Side-chain edits to a minibinder against an SH2 domain

This site asks a binder to satisfy opposite charges and exposed rings on one small surface. A pocket lined with arginines and hydroxyl groups lies beside a strand rich in aromatic side chains, with acidic residues on either flank, and any polar group buried there needs a partner to replace the water it gives up. The target is an SH2 domain-containing protein from Percomorphaceae fishes, and the sequence used may be just one domain of it. Structures and binding outcomes alike are computed, and none has been checked by experiment.

Target sequence: MEREGLFIQSIYYGKIGSVVTERLLERFGQDGSFLLRDSETVQGAYCLCVRKAPFVYTYRLSHSTSGWSLQDSGESLRRFEALESLINHYRRVTVTRVGIVPLIAPLNKTQIPDSICEEFLYLEMSSGSSKT

Starting design, a 93-residue minibinder: MNELLLEFLELLEIKDEEIFKKEFDDWSKKAKDFLEKNYDEIDEDIISESSLERLYRYFRKVRKDPSAFLKYSKELERFLRKILRQKERRRRR

Structure prediction before any mutation:
Amino acid sequence: MEREGLFIQSIYYGKIGSVVTERLLERFGQDGSFLLRDSETVQGAYCLCVRKAPFVYTYRLSHSTSGWSLQDSGESLRRFEALESLINHYRRVTVTRVGIVPLIAPLNKTQIPDSICEEFLYLEMSSGSSKT
Amino acid sequence: MNELLLEFLELLEIKDEEIFKKEFDDWSKKAKDFLEKNYDEIDEDIISESSLERLYRYFRKVRKDPSAFLKYSKELERFLRKILRQKERRRRR
Repeated sequence: MEREGLFIQSIYYGKIGSVVTERLLERFGQDGSFLLRDSETVQGAYCLCVRKAPFVYTYRLSHSTSGWSLQDSGESLRRFEALESLINHYRRVTVTRVGIVPLIAPLNKTQIPDSICEEFLYLEMSSGSSKT
Repeated sequence: MNELLLEFLELLEIKDEEIFKKEFDDWSKKAKDFLEKNYDEIDEDIISESSLERLYRYFRKVRKDPSAFLKYSKELERFLRKILRQKERRRRR
């Protein structure tokens, strides 16, 4: 993910999990808002998460030597060399053709107030940081 | 086609509000029971616990106000089909 350009970096939230993802999209997004995060169930994989009320839809991203692909897109054989190209492709297609919800508005990290970022960091430490 | 999805599609044909309320209540209880019994087979990245809570919140909203069903019925259908595709993949793989 660090090898991706500024756009991808602006919507890549790392290891925040599904609960935080849904809270961010619900509170700061609108229908069609999307972001990227780490997969919680497949190490090294990523998820594209898209809001369409009343739900947030999650699609796994696969990266291989053949490029990036979006799982369950209806185009499982289509590959993209750059992840931004994949995102731009699925922003142009309609939900009726490829079976995914519309990608309309990226949720840029700059839209999230710093105080909210601190709140999420605190919650993550409280829920997952007990070592002893 | 999964029986739960077929029954959902039949709800779309119900025009009488009192019949709809009864049938939706019965169907939504079946749907919740199915999802809870099968949750361990669902990839949490694809269908998370918080996504299920949103679904159950939607069920409660429709029970109070049936007009909410038609507003979101397309997205409910999409969500059900995504769950069924997830379950089909695990059964094959």

On the target, R37, S39, T41, C47 and R60 form the pocket, and F55, Y57 and Y59 form the aromatic stretch. E22 and E26 lie on a helix and D72 in a loop. The starting binder sets the loop holding D43, D45 and I46 at the pocket, helix 3 beside the acidic helix, and helix 4 along the strand. In each round a script edits the reference, meaning the best design so far, and the variant is compared with it. Edited positions always belong to the binder.

Round 1. E49→P + K82→R comes out ahead in the prediction. Position 49, in helix 3, makes no lasting contact with either side chain. In helix 4, K82 hydrogen-bonds to the backbone of target T58, and arginine keeps that bond while also lying against target Y57 and Y59. Binder E75 newly touches target P54, and binder R78 bonds to the backbone of target G99. A flat guanidinium group suits aromatic neighbours, but the proline could help by stiffening the binder, so the credit cannot be divided. Both edits enter the reference.

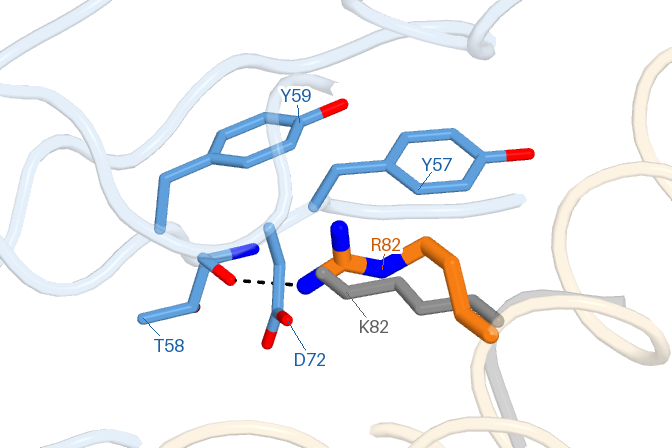
K82→R beside target Y57, T58, Y59 and D72, with the old side chain in gray, the new one in orange and target residues in blue. Here and below, any dashes link polar atoms that lie close in one sampled model; a bond that most other predictions lack is treated as absent in the text.

Round 2. R54→L + E75→Y is predicted to impair binding severely. In the reference, R54 of helix 3 forms a salt bridge with target E26. E75 of helix 4 rests against target K52, P54 and F55 and hydrogen-bonds to Y57, including a backbone bond. The variant has no reliable placement on the target, so its contacts cannot be read. Either lost charge could matter, and neither edit is kept.

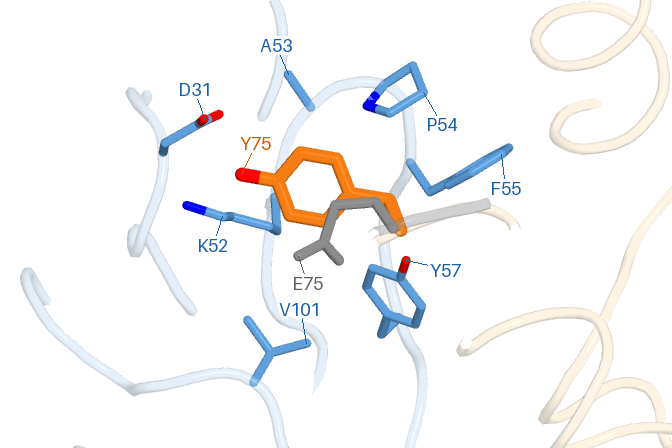
E75→Y, with the variant laid onto the earlier design's pose, near target K52, P54, F55 and Y57.

Round 3. E75→Y alone falls far behind in the prediction, again without a dependable bound arrangement. This edit is therefore enough to cause a loss like that of round 2, and the effect of R54→L remains unknown. The bulky ring probably cannot reproduce the way glutamate fits beside target K52 and bonds to Y57. E75 stays.

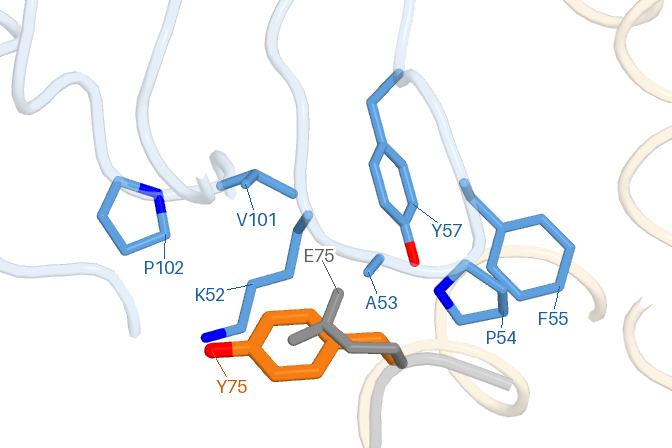
E75→Y among target K52, A53, P54, F55 and Y57.

Round 4. F79→A is expected to reduce affinity. In helix 4, the phenylalanine packs against target F55, and the alanine still touches that ring. The partner is the same, but a methyl group covers much less of it, which plausibly leaves the hydrophobic patch underfilled. The edit is dropped.

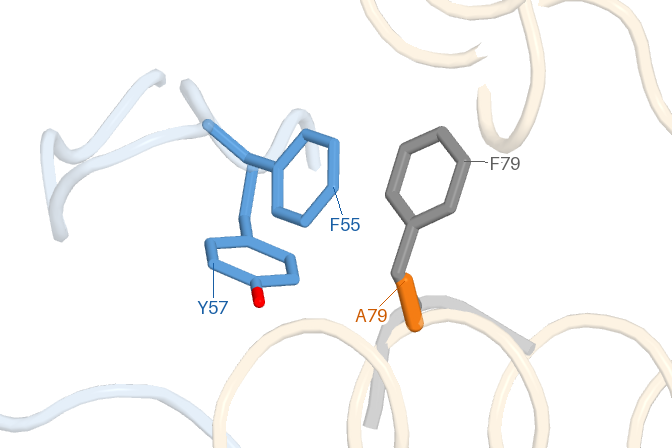
F79→A next to target F55 and Y57.

Round 5. I46→Q is predicted to diminish binding sharply. The loop isoleucine only grazes target T58 and R60, whereas glutamine hydrogen-bonds to target D72. Farther off, binder E75 loses target P54, and binder R78 loses its bond to target G99. These changes hardly account for so large a loss, though the branched, nonpolar side chain may help position the loop and helix 4. I46 is retained.

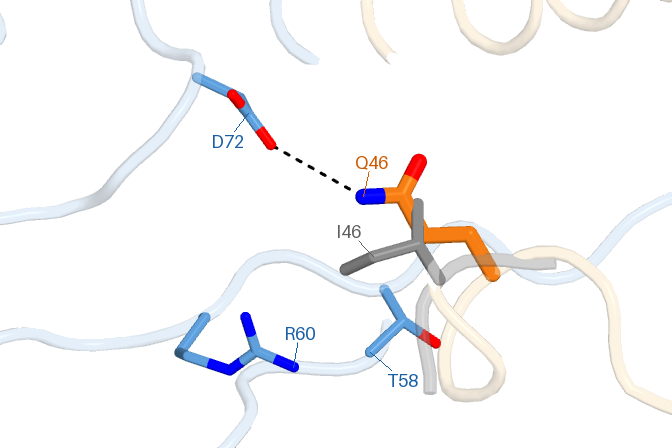
I46→Q near target T58, R60 and D72.

Round 6. R54→K is predicted to be harmless, with no clear gain. Arginine pairs with target E26, while lysine forms salt bridges with both E22 and E26 and packs against the latter. Either positive side chain appears to suit this acidic helix. The reference keeps R54.

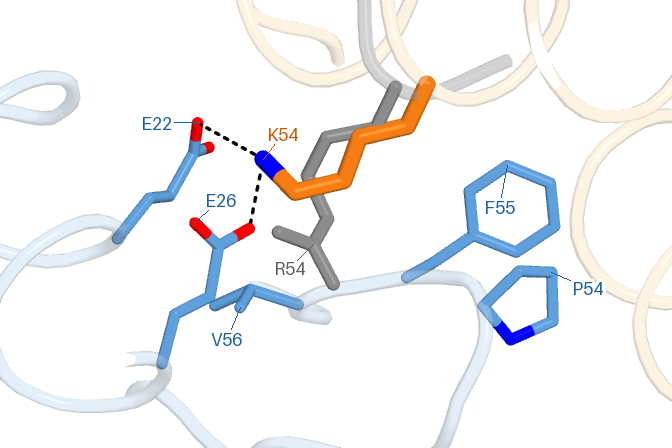
R54→K facing target E22 and E26, with P54, F55 and V56 also drawn.

Round 7. With R78→F, the design comes out behind in the prediction. The helix 4 arginine lies on target Y57 and V101 and bonds to the backbone of G99. Phenylalanine touches the same residues but has no side-chain donor for that bond. Binder E75 trades a hydrogen bond to target Y57 for a salt bridge with K52, and binder F79 gains contact with Y57. The added contacts apparently do not repay the lost hydrogen bonds, and R78 stays.

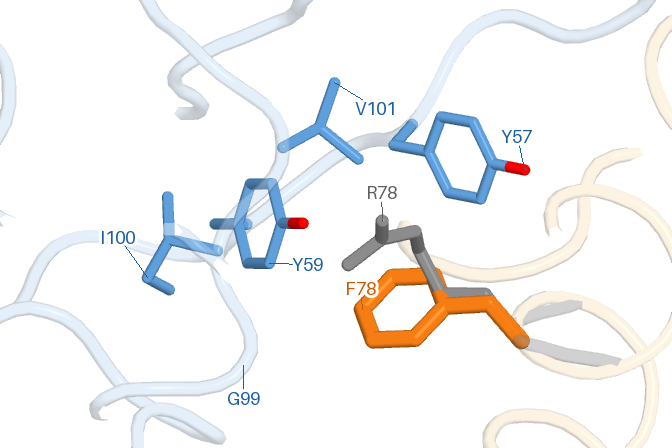
R78→F against target Y57, G99 and V101.

Round 8. D45→Y is predicted to be harmful. The loop aspartate sits in the target pocket, salt-bridged to R37 and R60, hydrogen-bonded to S39, T41 and the E40 backbone, and touching C47. Tyrosine merely leans on target T58 and R60. Binder D43 also loses its bond to target T41, and binder E44 comes against T41 and close to the like charge of E40. SH2 domains typically recognise phosphotyrosine, but this bare ring lacks the negative charge that the pocket seems to need. The edit is discarded.

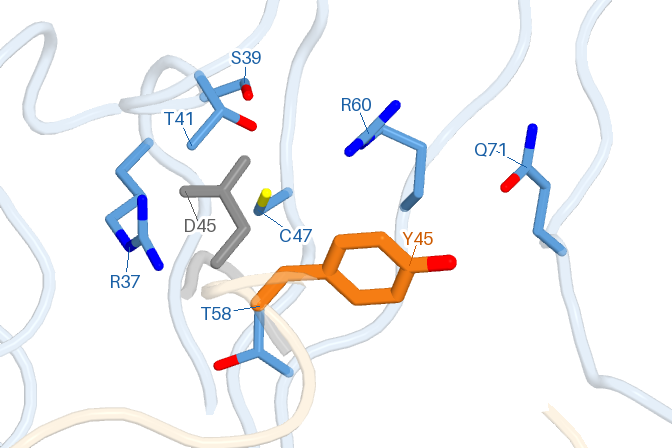
D45→Y at the pocket of target R37, S39, T41, C47, T58 and R60.

Round 9. R78→K is expected to lower affinity. Lysine preserves the charge and the contact with target Y57, but gives up V101 and the bond to the G99 backbone. Taken with round 7, this suggests that neither packing nor charge suffices here, and that arginine's reach and spread of hydrogen-bond donors matter. The reference is unchanged.

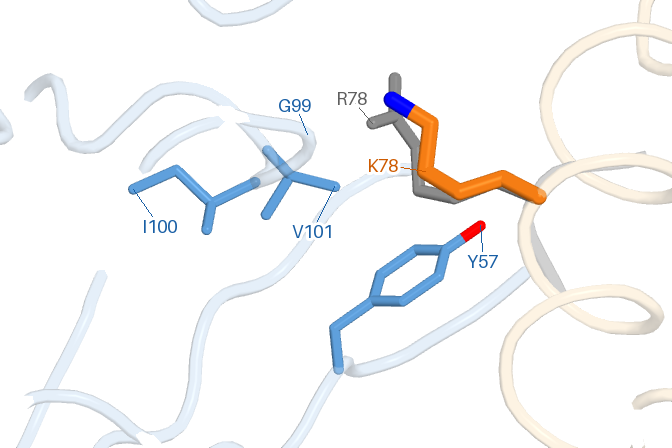
R78→K near target Y57, G99, I100 and V101.

Round 10. D45→E + L76→E comes out far behind in the prediction, and no trustworthy complex emerges. The first edit lengthens the acid that engages target R37 and R60. The second puts a charge on a helix 4 leucine that only brushes target F55 and may support the binder's own fold. This round cannot separate the two, and both are set aside.

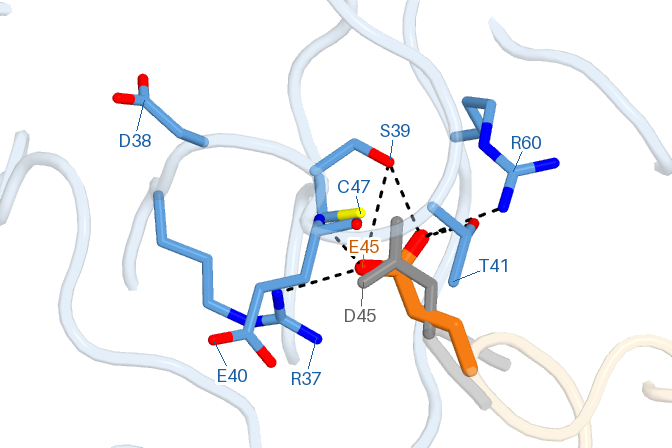
D45→E among target R37, S39, E40, T41, C47 and R60.

Round 11. E75→M is predicted to impair binding heavily, leaving the binder's position uncertain. Methionine is flexible and close to glutamate in size, so bulk alone is an unlikely explanation for the losses at this position. Like tyrosine, it lacks the carboxylate that can accept a hydrogen bond from target Y57 while sitting near the positive K52. E75 remains.

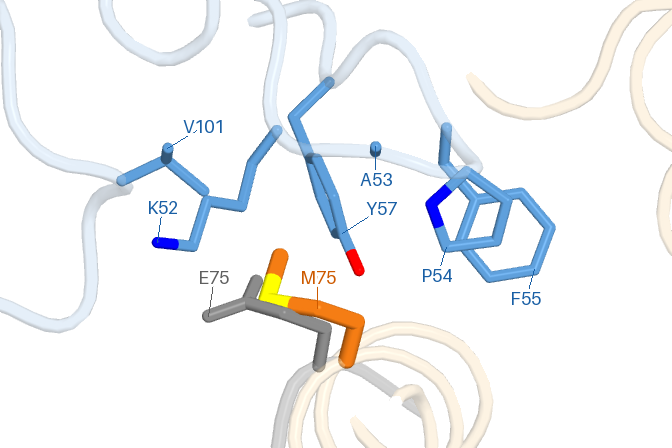
E75→M beside target K52, P54, F55 and Y57.

Round 12. R57→M leaves predicted binding about where it was. Neither side chain at this helix 3 position keeps up a contact with the target, so removing the charge seems to cost the interface little. The edit is not adopted.

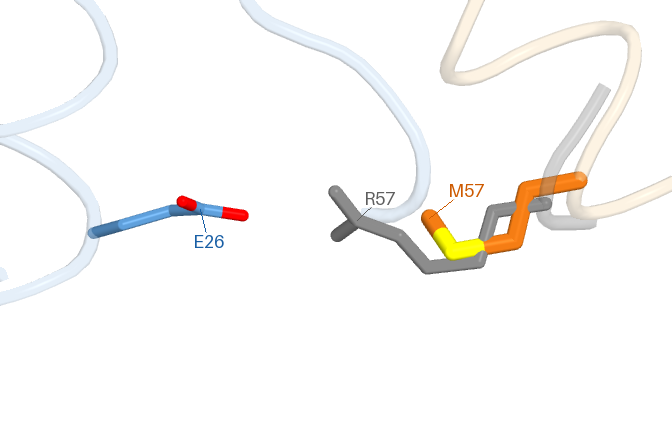
R57→M shown with target E26.

Round 13. F79→M is predicted to boost binding. Where phenylalanine in the reference meets only target F55, methionine meets both F55 and Y57. Binder E77 also gains a salt bridge with target R97, while binder D45 packs less against target T41. Given the alanine result, the position seems to need substantial nonpolar volume, and a flexible thioether may fit between the rings better than a rigid phenyl group. M79 joins the reference.

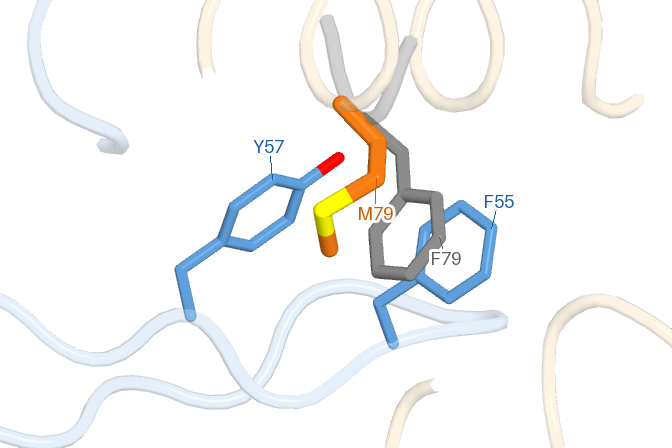
F79→M against target F55 and Y57.

Round 14. E75→L + R78→K is expected to reduce affinity drastically, and the complex is no longer modelled with confidence. In the current reference, E75 packs on and bonds to target Y57, while R78 reaches the backbones of target T96 and G99. Lysine at 78 is already unfavourable alone, and leucine again removes the carboxylate at 75. Both may contribute, but leucine is not tested by itself. Neither is carried forward.

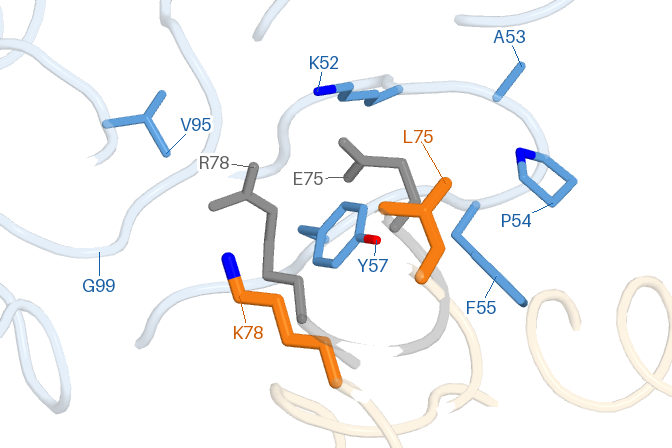
E75→L + R78→K near target K52, F55, Y57, V95 and G99.

Round 15. D45→N is predicted to be very harmful. The reference aspartate pairs with target R60 and bonds to S39, T41 and the E40 backbone, whereas the asparagine variant finds no convincing pose. The two side chains are nearly the same shape, which points to the negative charge as the requirement. The contacts do not explain why asparagine fares worse than tyrosine. D45 stays.

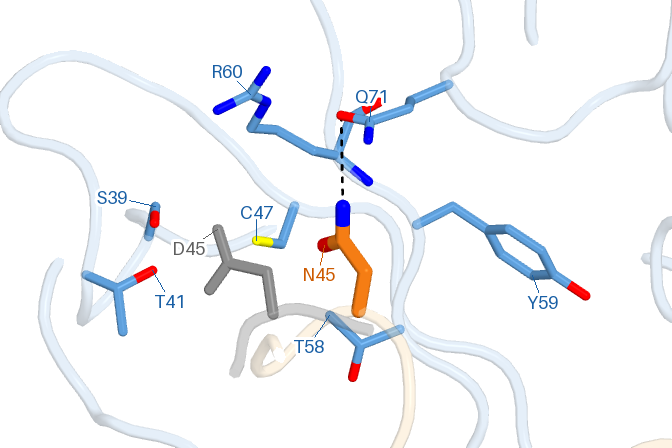
D45→N near target S39, T41, C47 and R60.

Round 16. R85→E makes little difference to predicted affinity. The helix 4 arginine forms a salt bridge with target D72, and glutamate has no steady partner. The salt bridges from binder R82 to target D72 and from binder E77 to target R97 also disappear, as does the bond from binder R78 to target T96. Binder D45 and L76 gain packing on target T41 and F55, respectively. The outlying charge pairs may be worth little, or the new packing may offset them. R85 is kept.

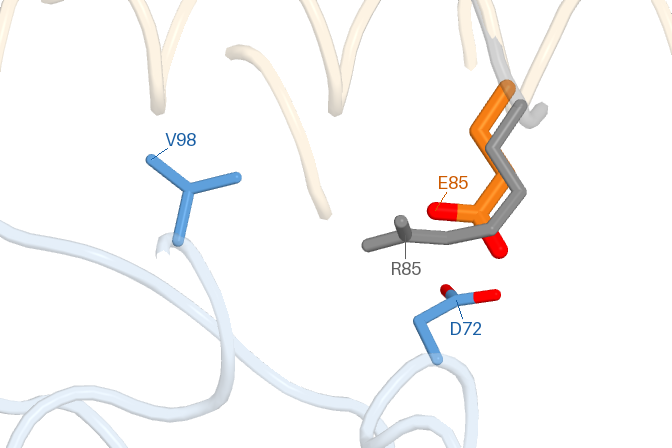
R85→E near target D72 and V98.

Round 17. S50→H comes out level in the prediction. The helix 3 serine lies in loose contact with target S18, V19 and E22. Histidine packs against E22, and binder D45 regains packing on target T41. This edge seems to have room for a larger side chain without rewarding it, and the reference stands.

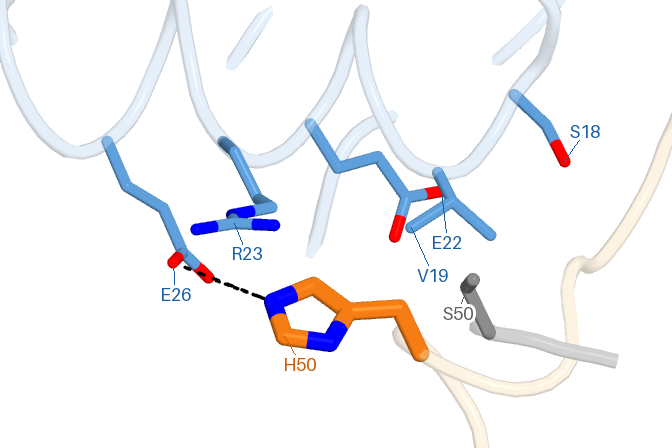
S50→H beside target S18, V19 and E22.

Round 18. L55→F is predicted to be neutral. Both the leucine and the phenylalanine in binder helix 3 pack against the target's own F55, and binder E77 loses its salt bridge with target R97. Nonpolar contact appears sufficient here, with no evident bonus for a ring. L55 remains.

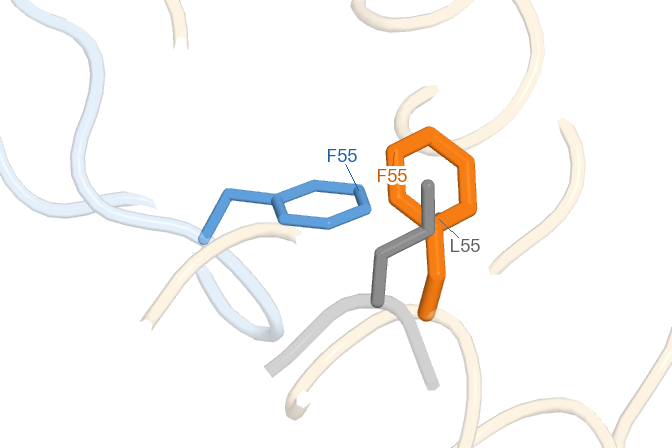
Binder L55→F next to target F55.

Round 19. D45→E is predicted to improve binding. Glutamate retains the bonds to target S39, T41 and the E40 backbone, and forms a salt bridge with R37 as well as R60, despite lying near the like charge of E40. The extra methylene plausibly lets the carboxylate reach both arginines in this design. Binder I46 now packs on target R60. Binder R82 and R85 give up their salt bridges with target D72, for a bond to its backbone and contact with target G74, respectively. The result implicates L76→E in the round 10 loss, although that round also lacked M79. E45 enters the reference.

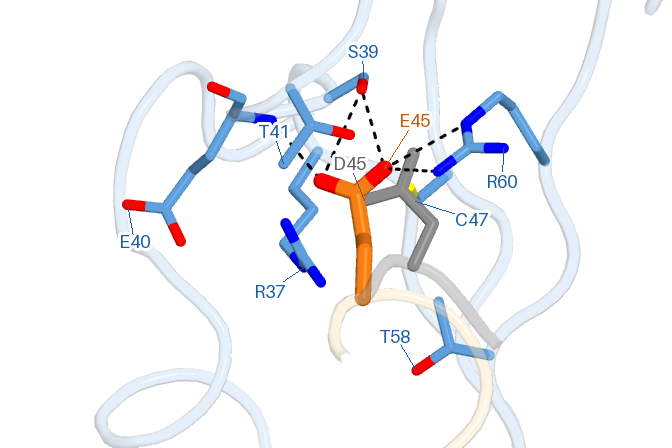
D45→E in the pocket formed by target R37, S39, T41, C47 and R60.

The best design overall carries D45→E + E49→P + F79→M + K82→R. It comes out far ahead of the starting design in the prediction, and its interface is modelled with confidence.

Final design: MNELLLEFLELLEIKDEEIFKKEFDDWSKKAKDFLEKNYDEIDEEIISPSSLERLYRYFRKVRKDPSAFLKYSKELERMLRRILRQKERRRRR

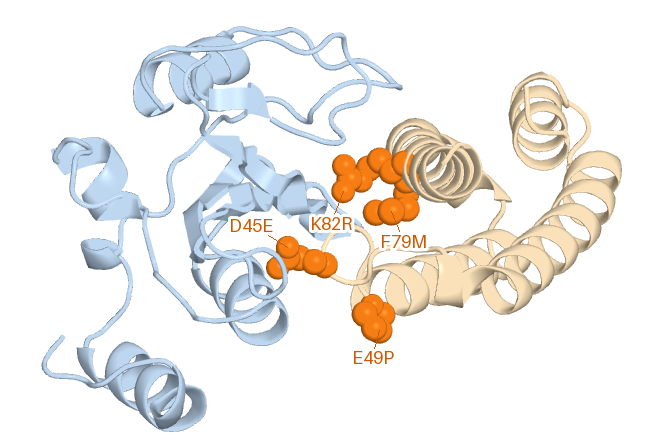
The final complex, with the target in pale blue, the binder in pale orange and the side chains that differ from the start as orange spheres.

For this target, the predictions favor an interface anchored by two binder carboxylates. One, at position 45 and preferably glutamate, fills the pocket of target R37, S39, T41 and R60. The other, E75, bonds to target Y57 beside K52. Around the target's aromatic stretch they favor methionine at 79, against F55 and Y57, and arginine at 78, which lies on Y57 and reaches the G99 backbone. Arginine at 82 also fits there, although its predicted benefit is seen only together with proline at 49.

The edges of the binder are more permissive. Position 54 accepts arginine or lysine opposite target E22 and E26, position 55 accepts leucine or phenylalanine, and the edits tried at 50, 57 and 85 change little. The predictions argue against removing either anchoring charge, shrinking 79 to alanine, replacing R78 with lysine or phenylalanine, exchanging I46 for glutamine and, less certainly, placing an acid at 76.